The target was a protein tyrosine phosphatase from the FCB group.

Target sequence: MRLLFICSQNKWRSLTAERLFDDHAHYEVRSAGTEPGARVRVTAGHLGWAEIILVMERRHADRLREKFAEELRGKTVVVLRIPDKYPFGDPALIALLRTKLAAHLPLL

Starting minibinder sequence: QSPYEGLSPEDYEDLKLLALAIMRVALRRLFDAIQKGDKKAFDRTMEFIKALYKNAAPDIQKEMEKMFGEFLKKVKAAQ

In silico complex, binder last:
Amino acid sequence: MRLLFICSQNKWRSLTAERLFDDHAHYEVRSAGTEPGARVRVTAGHLGWAEIILVMERRHADRLREKFAEELRGKTVVVLRIPDKYPFGDPALIALLRTKLAAHLPLL
Amino acid sequence: QSPYEGLSPEDYEDLKLLALAIMRVALRRLFDAIQKGDKKAFDRTMEFIKALYKNAAPDIQKEMEKMFGEFLKKVKAAQ
Repeated sequence: MRLLFICSQNKWRSLTAERLFDDHAHYEVRSAGTEPGARVRVTAGHLGWAEIILVMERRHADRLREKFAEELRGKTVVVLRIPDKYPFGDPALIALLRTKLAAHLPLL
Repeated sequence: QSPYEGLSPEDYEDLKLLALAIMRVALRRLFDAIQKGDKKAFDRTMEFIKALYKNAAPDIQKEMEKMFGEFLKKVKAAQ
């Protein structure tokens, strides 16, 4: 199943989320950022590839709709509500991601 | 002990939407596997659906059961 994690800069939250799924048997995972200067900036190709889009905050979903309204038609966008408080790989961020995702992503 | 314990009502609703979205994608893949006669894809997708269902809260399980019932009607209509 193809999952796309989105935050503003793709340096911390969304990249940490991607790393949780390294070598996973059931999930193919990519990450990107909404803003200029992001590590990997989101493209129409990312959105076309994704089966489910997971954003860290509601403002990221709003930004995607603003720039990619047509590409998001029929796409599921889920808001995780993970605040911009964590460096990459922070154990507290990893625990929060696991807590929010584990009930709904089997075999994680 | 619940994976939903400590979640706000808003967090719970968002995570419920995620679970149902994942179920919808899995059922689409299961339908495609049936249409193609792809037994490996069917078996893998069914394993995934069973795990998803087992982990879901009771109200989410009821929605998944409803979705699976509608899926079966779709499969039968396509025969």

All structures and binding outcomes described here were computed predictions, not measurements.

## Variant 1: I22N/V25W/F48L

With I22N/V25W/F48L, predicted affinity was lower than for the starting sequence, which remained the working design. In the binder's first helix, Ile22 had packed against target Met1, Ile52 and Leu105, and Val25 against target Met1, Glu51 and Ile52. Phe48, in its second helix, had rested on target Met1, His26, Tyr27 and Pro106.

The variant could not be placed reliably on the target. A polar asparagine, a bulky tryptophan and the loss of a ring could each have disturbed this largely nonpolar patch.

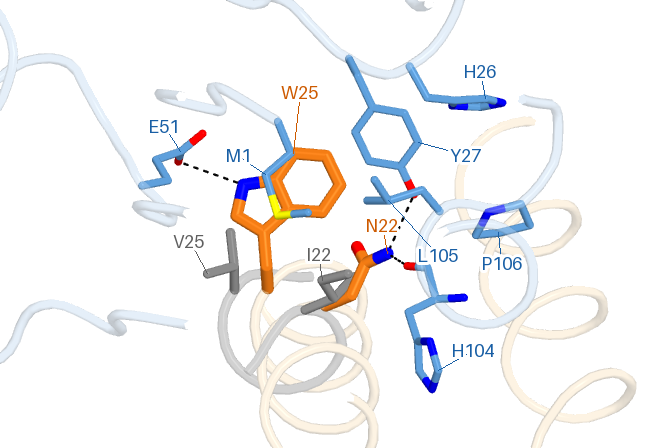
I22N and V25W near target Met1, Glu51 and Leu105, with old side chains in gray, new ones in orange and target residues in blue. In every panel, a dashed line is a polar contact in that particular model; some don't hold up in repeat predictions, and the text doesn't count them.

## Variant 2: F48Y

F48Y left predicted affinity about the same and was not kept. In the binder's second helix, tyrosine preserved phenylalanine's packing against target Met1, Tyr27 and Pro106. It gained a hydrogen bond to target Tyr27 but lost the contact with His26. The two changes may have offset each other, and a hydrogen bond often adds little when its partners must first give up water.

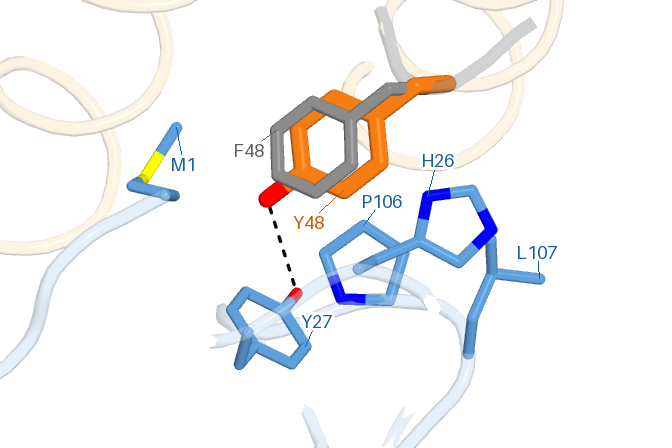
F48Y beside target Met1, His26, Tyr27 and Pro106.

## Variant 3: R44K

The R44K variant was expected to bind about as well as the working design, which stayed as it was. Arg44, in the binder's second helix, had hydrogen-bonded to the backbone of target Ala25 and leaned on His26. Lysine did both, suggesting that either long, positively charged side chain could serve.

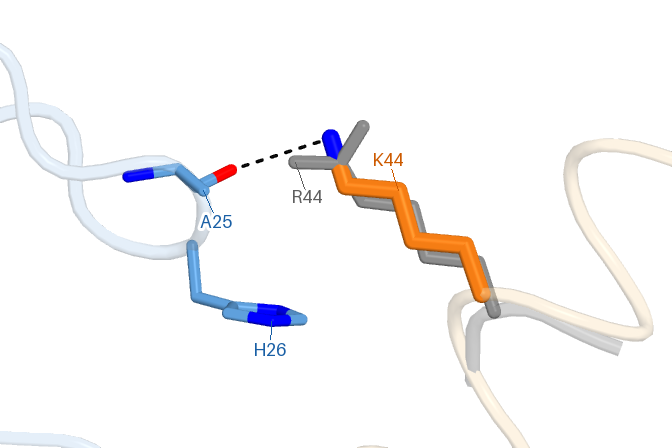
R44K beside target Ala25 and His26.

## Variant 4: D11E/F48Y/A56Q

D11E/F48Y/A56Q was expected to be a stronger binder and became the working design. Ala56, in a binder loop, had made no lasting contact, whereas the longer glutamine hydrogen-bonded to the backbone of target Ala103. Binder Tyr48 again bonded to target Tyr27. In the first helix, Asp11 had formed salt bridges with target Arg81 and Lys100, but glutamate only grazed Arg81. Binder Leu15 also lost its packing against target Lys100.

Because F48Y alone had been neutral, the gain probably involved the other edits. The new backbone bond was a plausible contributor, although A56Q was never tested alone.

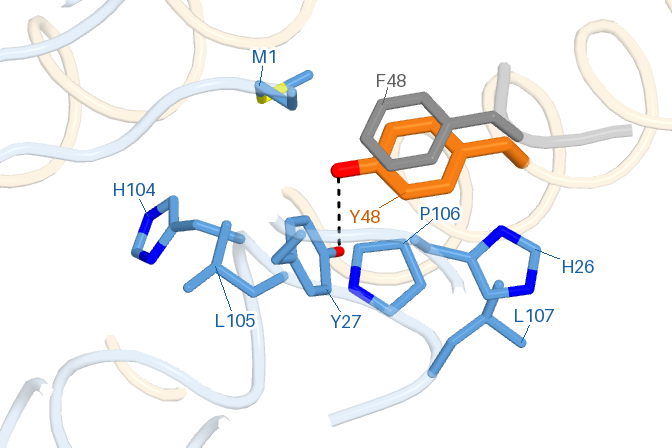
F48Y among target Met1, His26, Tyr27, Pro106 and Leu107.

## Variant 5: P3W/A51M/L52M

Predicted affinity was higher with P3W/A51M/L52M, and all three edits were carried forward. In the binder's N-terminal loop, Pro3 had touched only target Ala103, while tryptophan covered His104 as well. In the second helix, Met51 extended alanine's contact with target Pro106 to Leu107. Binder Met52 kept leucine's contact with target Pro106 but gave up His104.

Elsewhere, binder Glu11 settled against target Arg81. Target His104 gained a hydrogen bond with binder Gln56, while losing one with Tyr4 and its packing with Leu15. Broader nonpolar coverage may explain the gain, but no single edit could be credited.

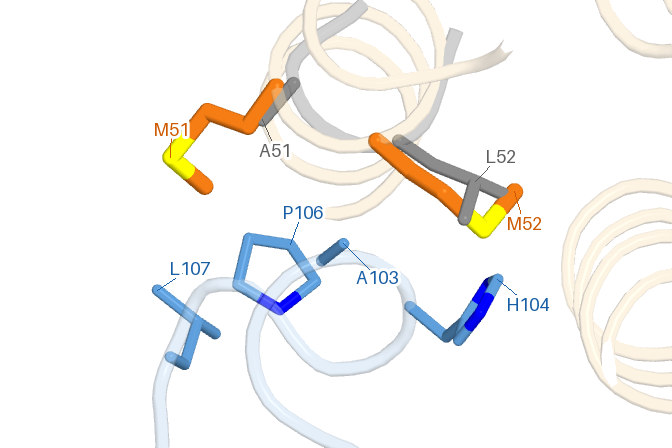
A51M and L52M near target His104, Pro106 and Leu107.

## Variant 6: A21R

A21R made predicted affinity much lower and was discarded. Ala21, in the binder's first helix, had fitted against target Ile52 and Thr76. Arginine exchanged both contacts for a hydrogen bond to the backbone of target Glu51, and binder Tyr48 lost touch with target His26. The site apparently suited a small nonpolar group far better than a long, charged one.

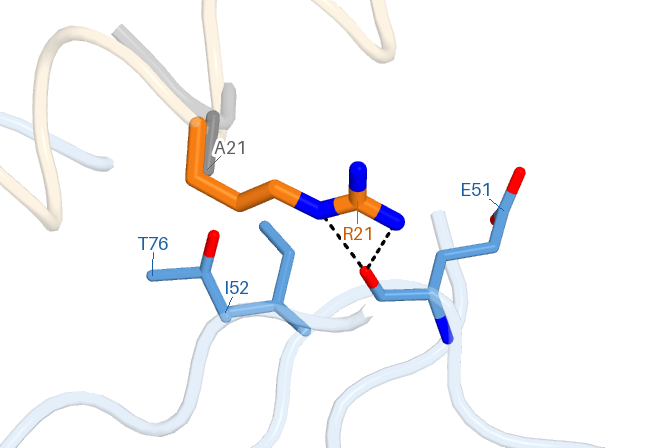
A21R beside target Glu51, Ile52 and Thr76.

## Variant 7: R44K

Tried on the current working design, R44K left predicted affinity essentially unchanged and was not adopted. Binder Arg44 by now had no persistent contact with the target, and lysine merely brushed target His26. Two neutral results suggested that this second-helix position lay at the margin of the interface.

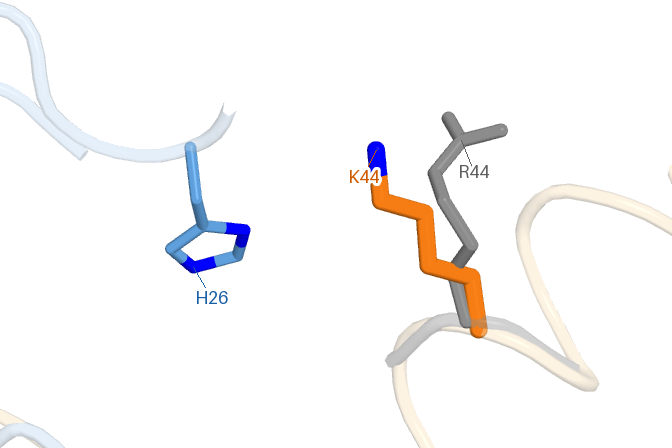
R44K near target His26.

## Variant 8: L17I/I22L/V25S

L17I/I22L/V25S was expected to be a much weaker binder and was set aside. All three edits lay in the binder's first helix. Position 17 skimmed target Thr76 and Val78 both before and after. Leu22 retained isoleucine's contacts with target Ile52, His104 and Leu105 but lost Met1. Ser25 still touched target Met1 and replaced valine's packing against Glu51 with a hydrogen bond. Binder Tyr48 also parted from target His26.

Poorer nonpolar packing around target Met1 was one possible cause, though the edits were not separated.

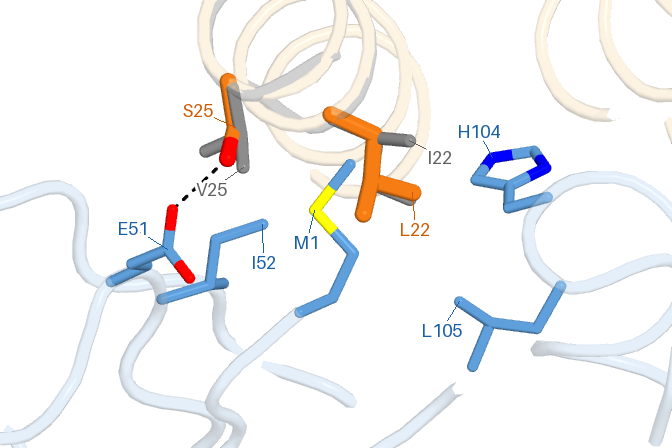
I22L and V25S near target Met1, Glu51, Ile52 and Leu105.

## Variant 9: V25E

Predicted affinity was lower with V25E, so the binder kept Val25. Valine had packed against target Met1 and Glu51. Glutamate touched both and reached Ile52 too, but it brought a negative charge close to that of target Glu51. Repulsion, along with the cost of partly burying a carboxylate, probably outweighed the added contact.

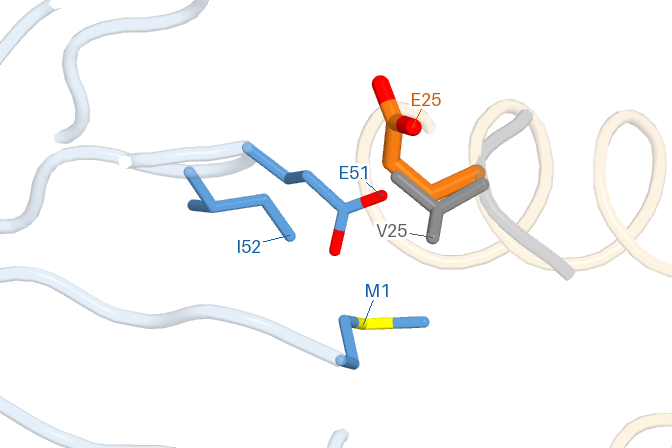
V25E beside target Met1, Glu51 and Ile52.

## Variant 10: Y48M

Y48M made no appreciable difference to predicted affinity, and tyrosine stayed. Binder Tyr48 had contacted target Met1, His26, Tyr27, Pro106 and Leu107, with a hydrogen bond to Tyr27. Methionine kept only the packing against His26 and Tyr27, while binder Arg44 gained contact with target His26. The contacts did not readily explain why so little changed, but the position appeared not to require a ring.

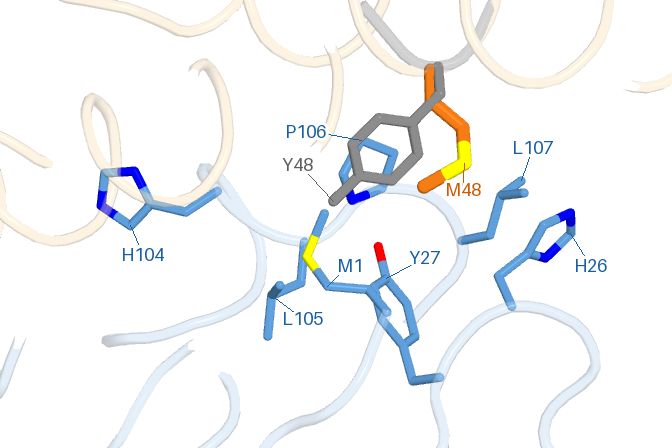
Y48M among target Met1, His26, Tyr27, Pro106 and Leu107.

## Variant 11: I22V

The I22V variant was expected to be a stronger binder and became the working design. Binder Ile22 had touched target Met1, Ile52, His104 and Leu105. Valine, one carbon smaller, kept only Met1 and Ile52, and binder Arg29 stopped packing against target Met1.

Lost contacts alone could not account for a gain. Valine may have let the first helix sit with less strain while preserving a branched, nonpolar side chain at this spot.

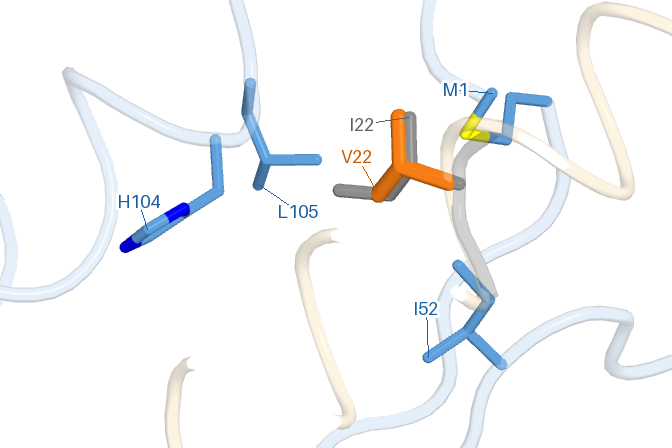
I22V near target Met1, Ile52, His104 and Leu105.

## Variant 12: L15D/V22S/R29I

With L15D/V22S/R29I, predicted affinity was far lower, and the edits were dropped. In the binder's first helix, Leu15 had lightly touched target Leu80, Lys100 and His104, and Val22 had rested on target Met1 and Ile52. Binder Arg29 had formed a salt bridge with target Glu51, despite lying near the positive target Arg2.

No dependable model of the new complex emerged. Making two nonpolar positions polar and removing a salt bridge could all have contributed.

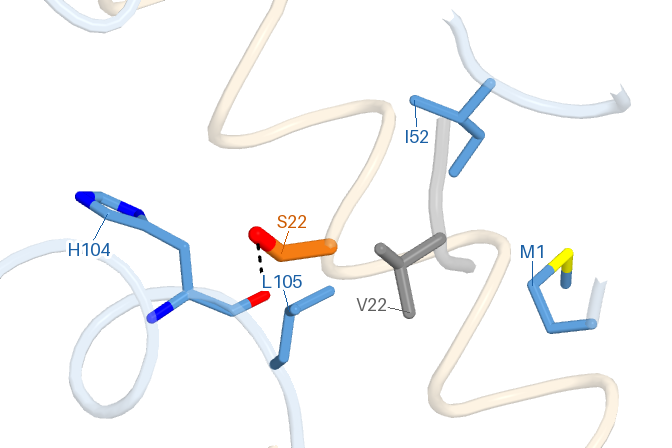
V22S near target Met1, Ile52, His104 and Leu105.

## Variant 13: D14W/L18Q/A21W

D14W/L18Q/A21W was expected to be a far weaker binder and was not kept. Along the binder's first helix, Asp14 had formed salt bridges with target Arg58 and Arg81. Binder Leu18 had nestled among target Ile52, Leu54, Val78 and His104, and binder Ala21 against target Ile52 and Thr76.

The variant's placement was too uncertain to assign contacts. Chemically, it removed a complementary charge, put an amide at a mostly hydrophobic site and added bulk where arginine had already fared badly.

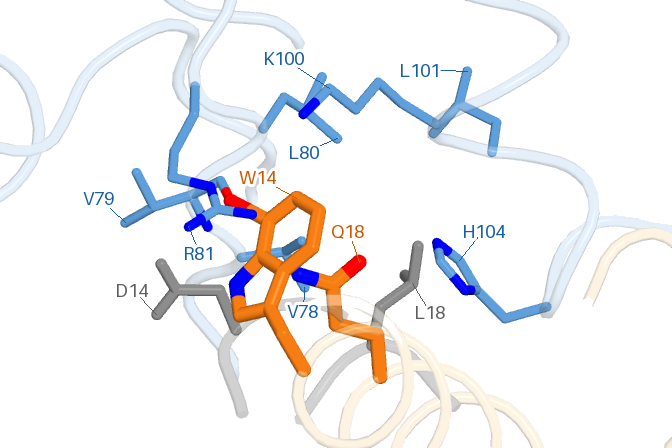
D14W and L18Q near target Val78, Arg81 and His104.

## Variant 14: D14N/L18H/N55R

Predicted affinity was much lower for D14N/L18H/N55R, leaving the working design unchanged. No bound arrangement was predicted with confidence. At binder position 14, asparagine matched aspartate's size but lacked the charge that had paired with target Arg58 and Arg81. Histidine replaced binder Leu18 with a polar ring. In the second helix, arginine replaced Asn55, which had touched target Ala103.

This variant and the previous one both pointed to binder Asp14 or Leu18 as important, without isolating either.

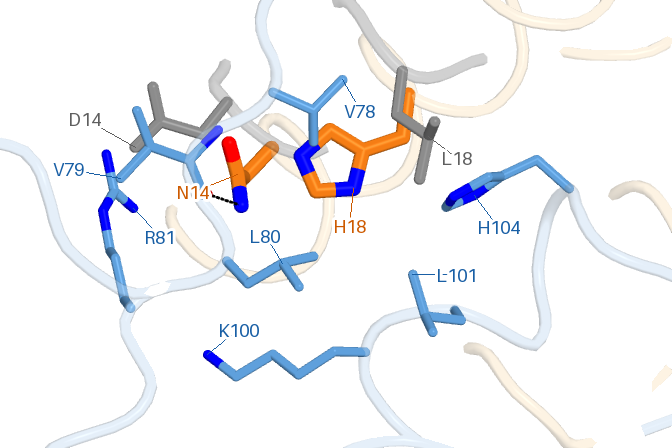
D14N and L18H near target Val78, Arg81 and His104.

## Variant 15: W3L/E10Q/L15A

W3L/E10Q/L15A gave a much lower predicted affinity and was discarded. In the binder's loop, Leu3 kept tryptophan's contact with target Ala103 but lost His104. In the first helix, Gln10 lay against target Arg81 as glutamate had. Of leucine's faint contacts at position 15, alanine retained only target His104.

Binder Tyr4 gained packing against target His104, and binder Leu17 against target Thr76 and Val78. However, binder Glu11 and Tyr48 lost their packing against target Arg81 and Leu107, respectively, and binder Asp14 lost its salt bridge to target Arg58. The smaller side chains may have shifted how the whole binder sat.

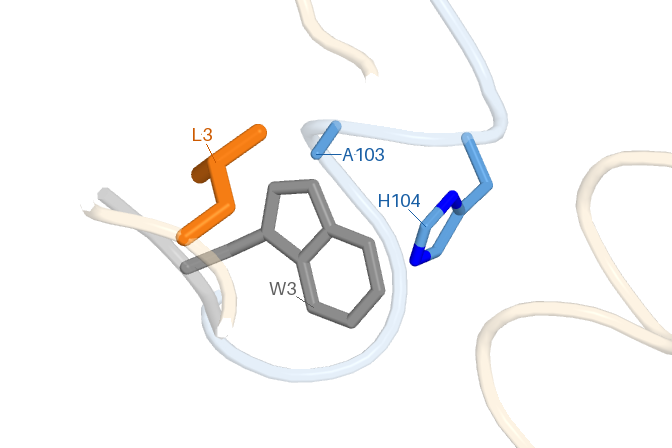
W3L beside target Ala103 and His104.

## Variant 16: D14P/V22F/R29E

The D14P/V22F/R29E variant was expected to be a much weaker binder and was not adopted. Its position on the target was unresolved, so only the old contacts offered clues. Proline removed the charge that had paired binder Asp14 with target Arg58 and Arg81, and could have distorted the first helix. Phenylalanine may have crowded valine's place against target Met1 and Ile52. Glutamate reversed the charge of binder Arg29, a partner of target Glu51.

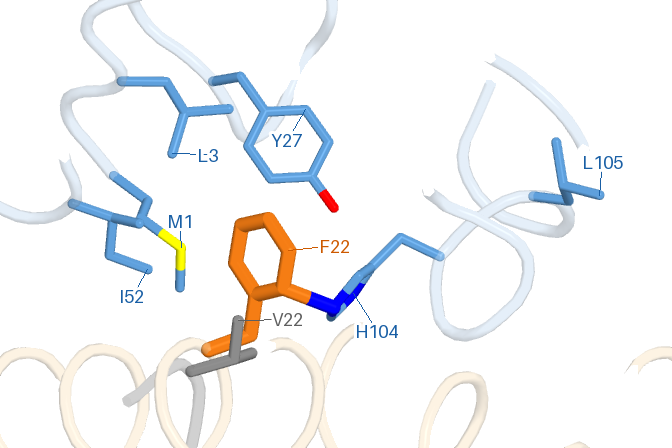
V22F near target Met1, Tyr27, Ile52 and Leu105.

## What the predictions favored

The best design was variant 11, which carried P3W/D11E/I22V/F48Y/A51M/L52M/A56Q. Its interface was modelled with confidence, and it was expected to be a much stronger binder than the starting design.

Final sequence: QSWYEGLSPEEYEDLKLLALAVMRVALRRLFDAIQKGDKKAFDRTMEYIKMMYKNQAPDIQKEMEKMFGEFLKKVKAAQ

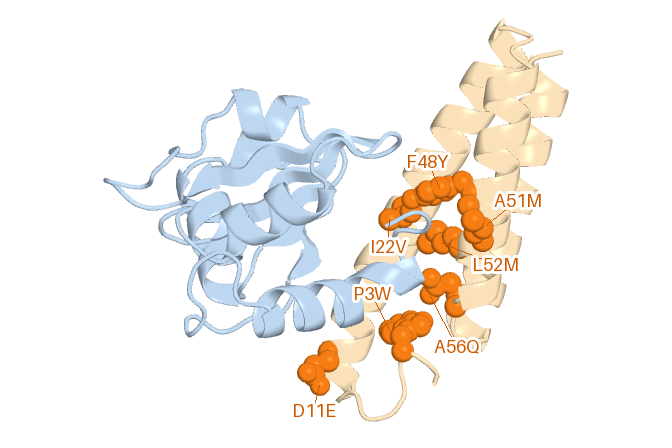
The final complex, with the target in pale blue, the binder in pale orange and side chains that differ from the start as orange spheres.

The predictions favored a compact nonpolar stripe along the binder's first helix. Leu18, Ala21, Val22 and Val25 together covered target Met1, Ile52, Leu54, Thr76 and Val78. Single edits gave the clearest evidence: alanine over arginine at 21, valine over isoleucine at 22, and valine over glutamate at 25. Complementary charges flanked the stripe, with binder Asp14 facing target Arg58 and Arg81, and binder Arg28 and Arg29 facing target Glu51.

Against the target stretch from Ala103 to Leu107, the favored binder placed large nonpolar side chains (Trp3, Met51 and Met52) and a hydrogen-bonding Gln56, though these were tested only in groups. Binder position 48 accepted phenylalanine, tyrosine or methionine, and position 44 either arginine or lysine.

The predictions argued against a long, charged side chain at binder position 21 and an acid near target Glu51. Less directly, the combined edits warned against polar residues at binder positions 18 and 22, extra bulk at 22, and losing the negative charge at 14.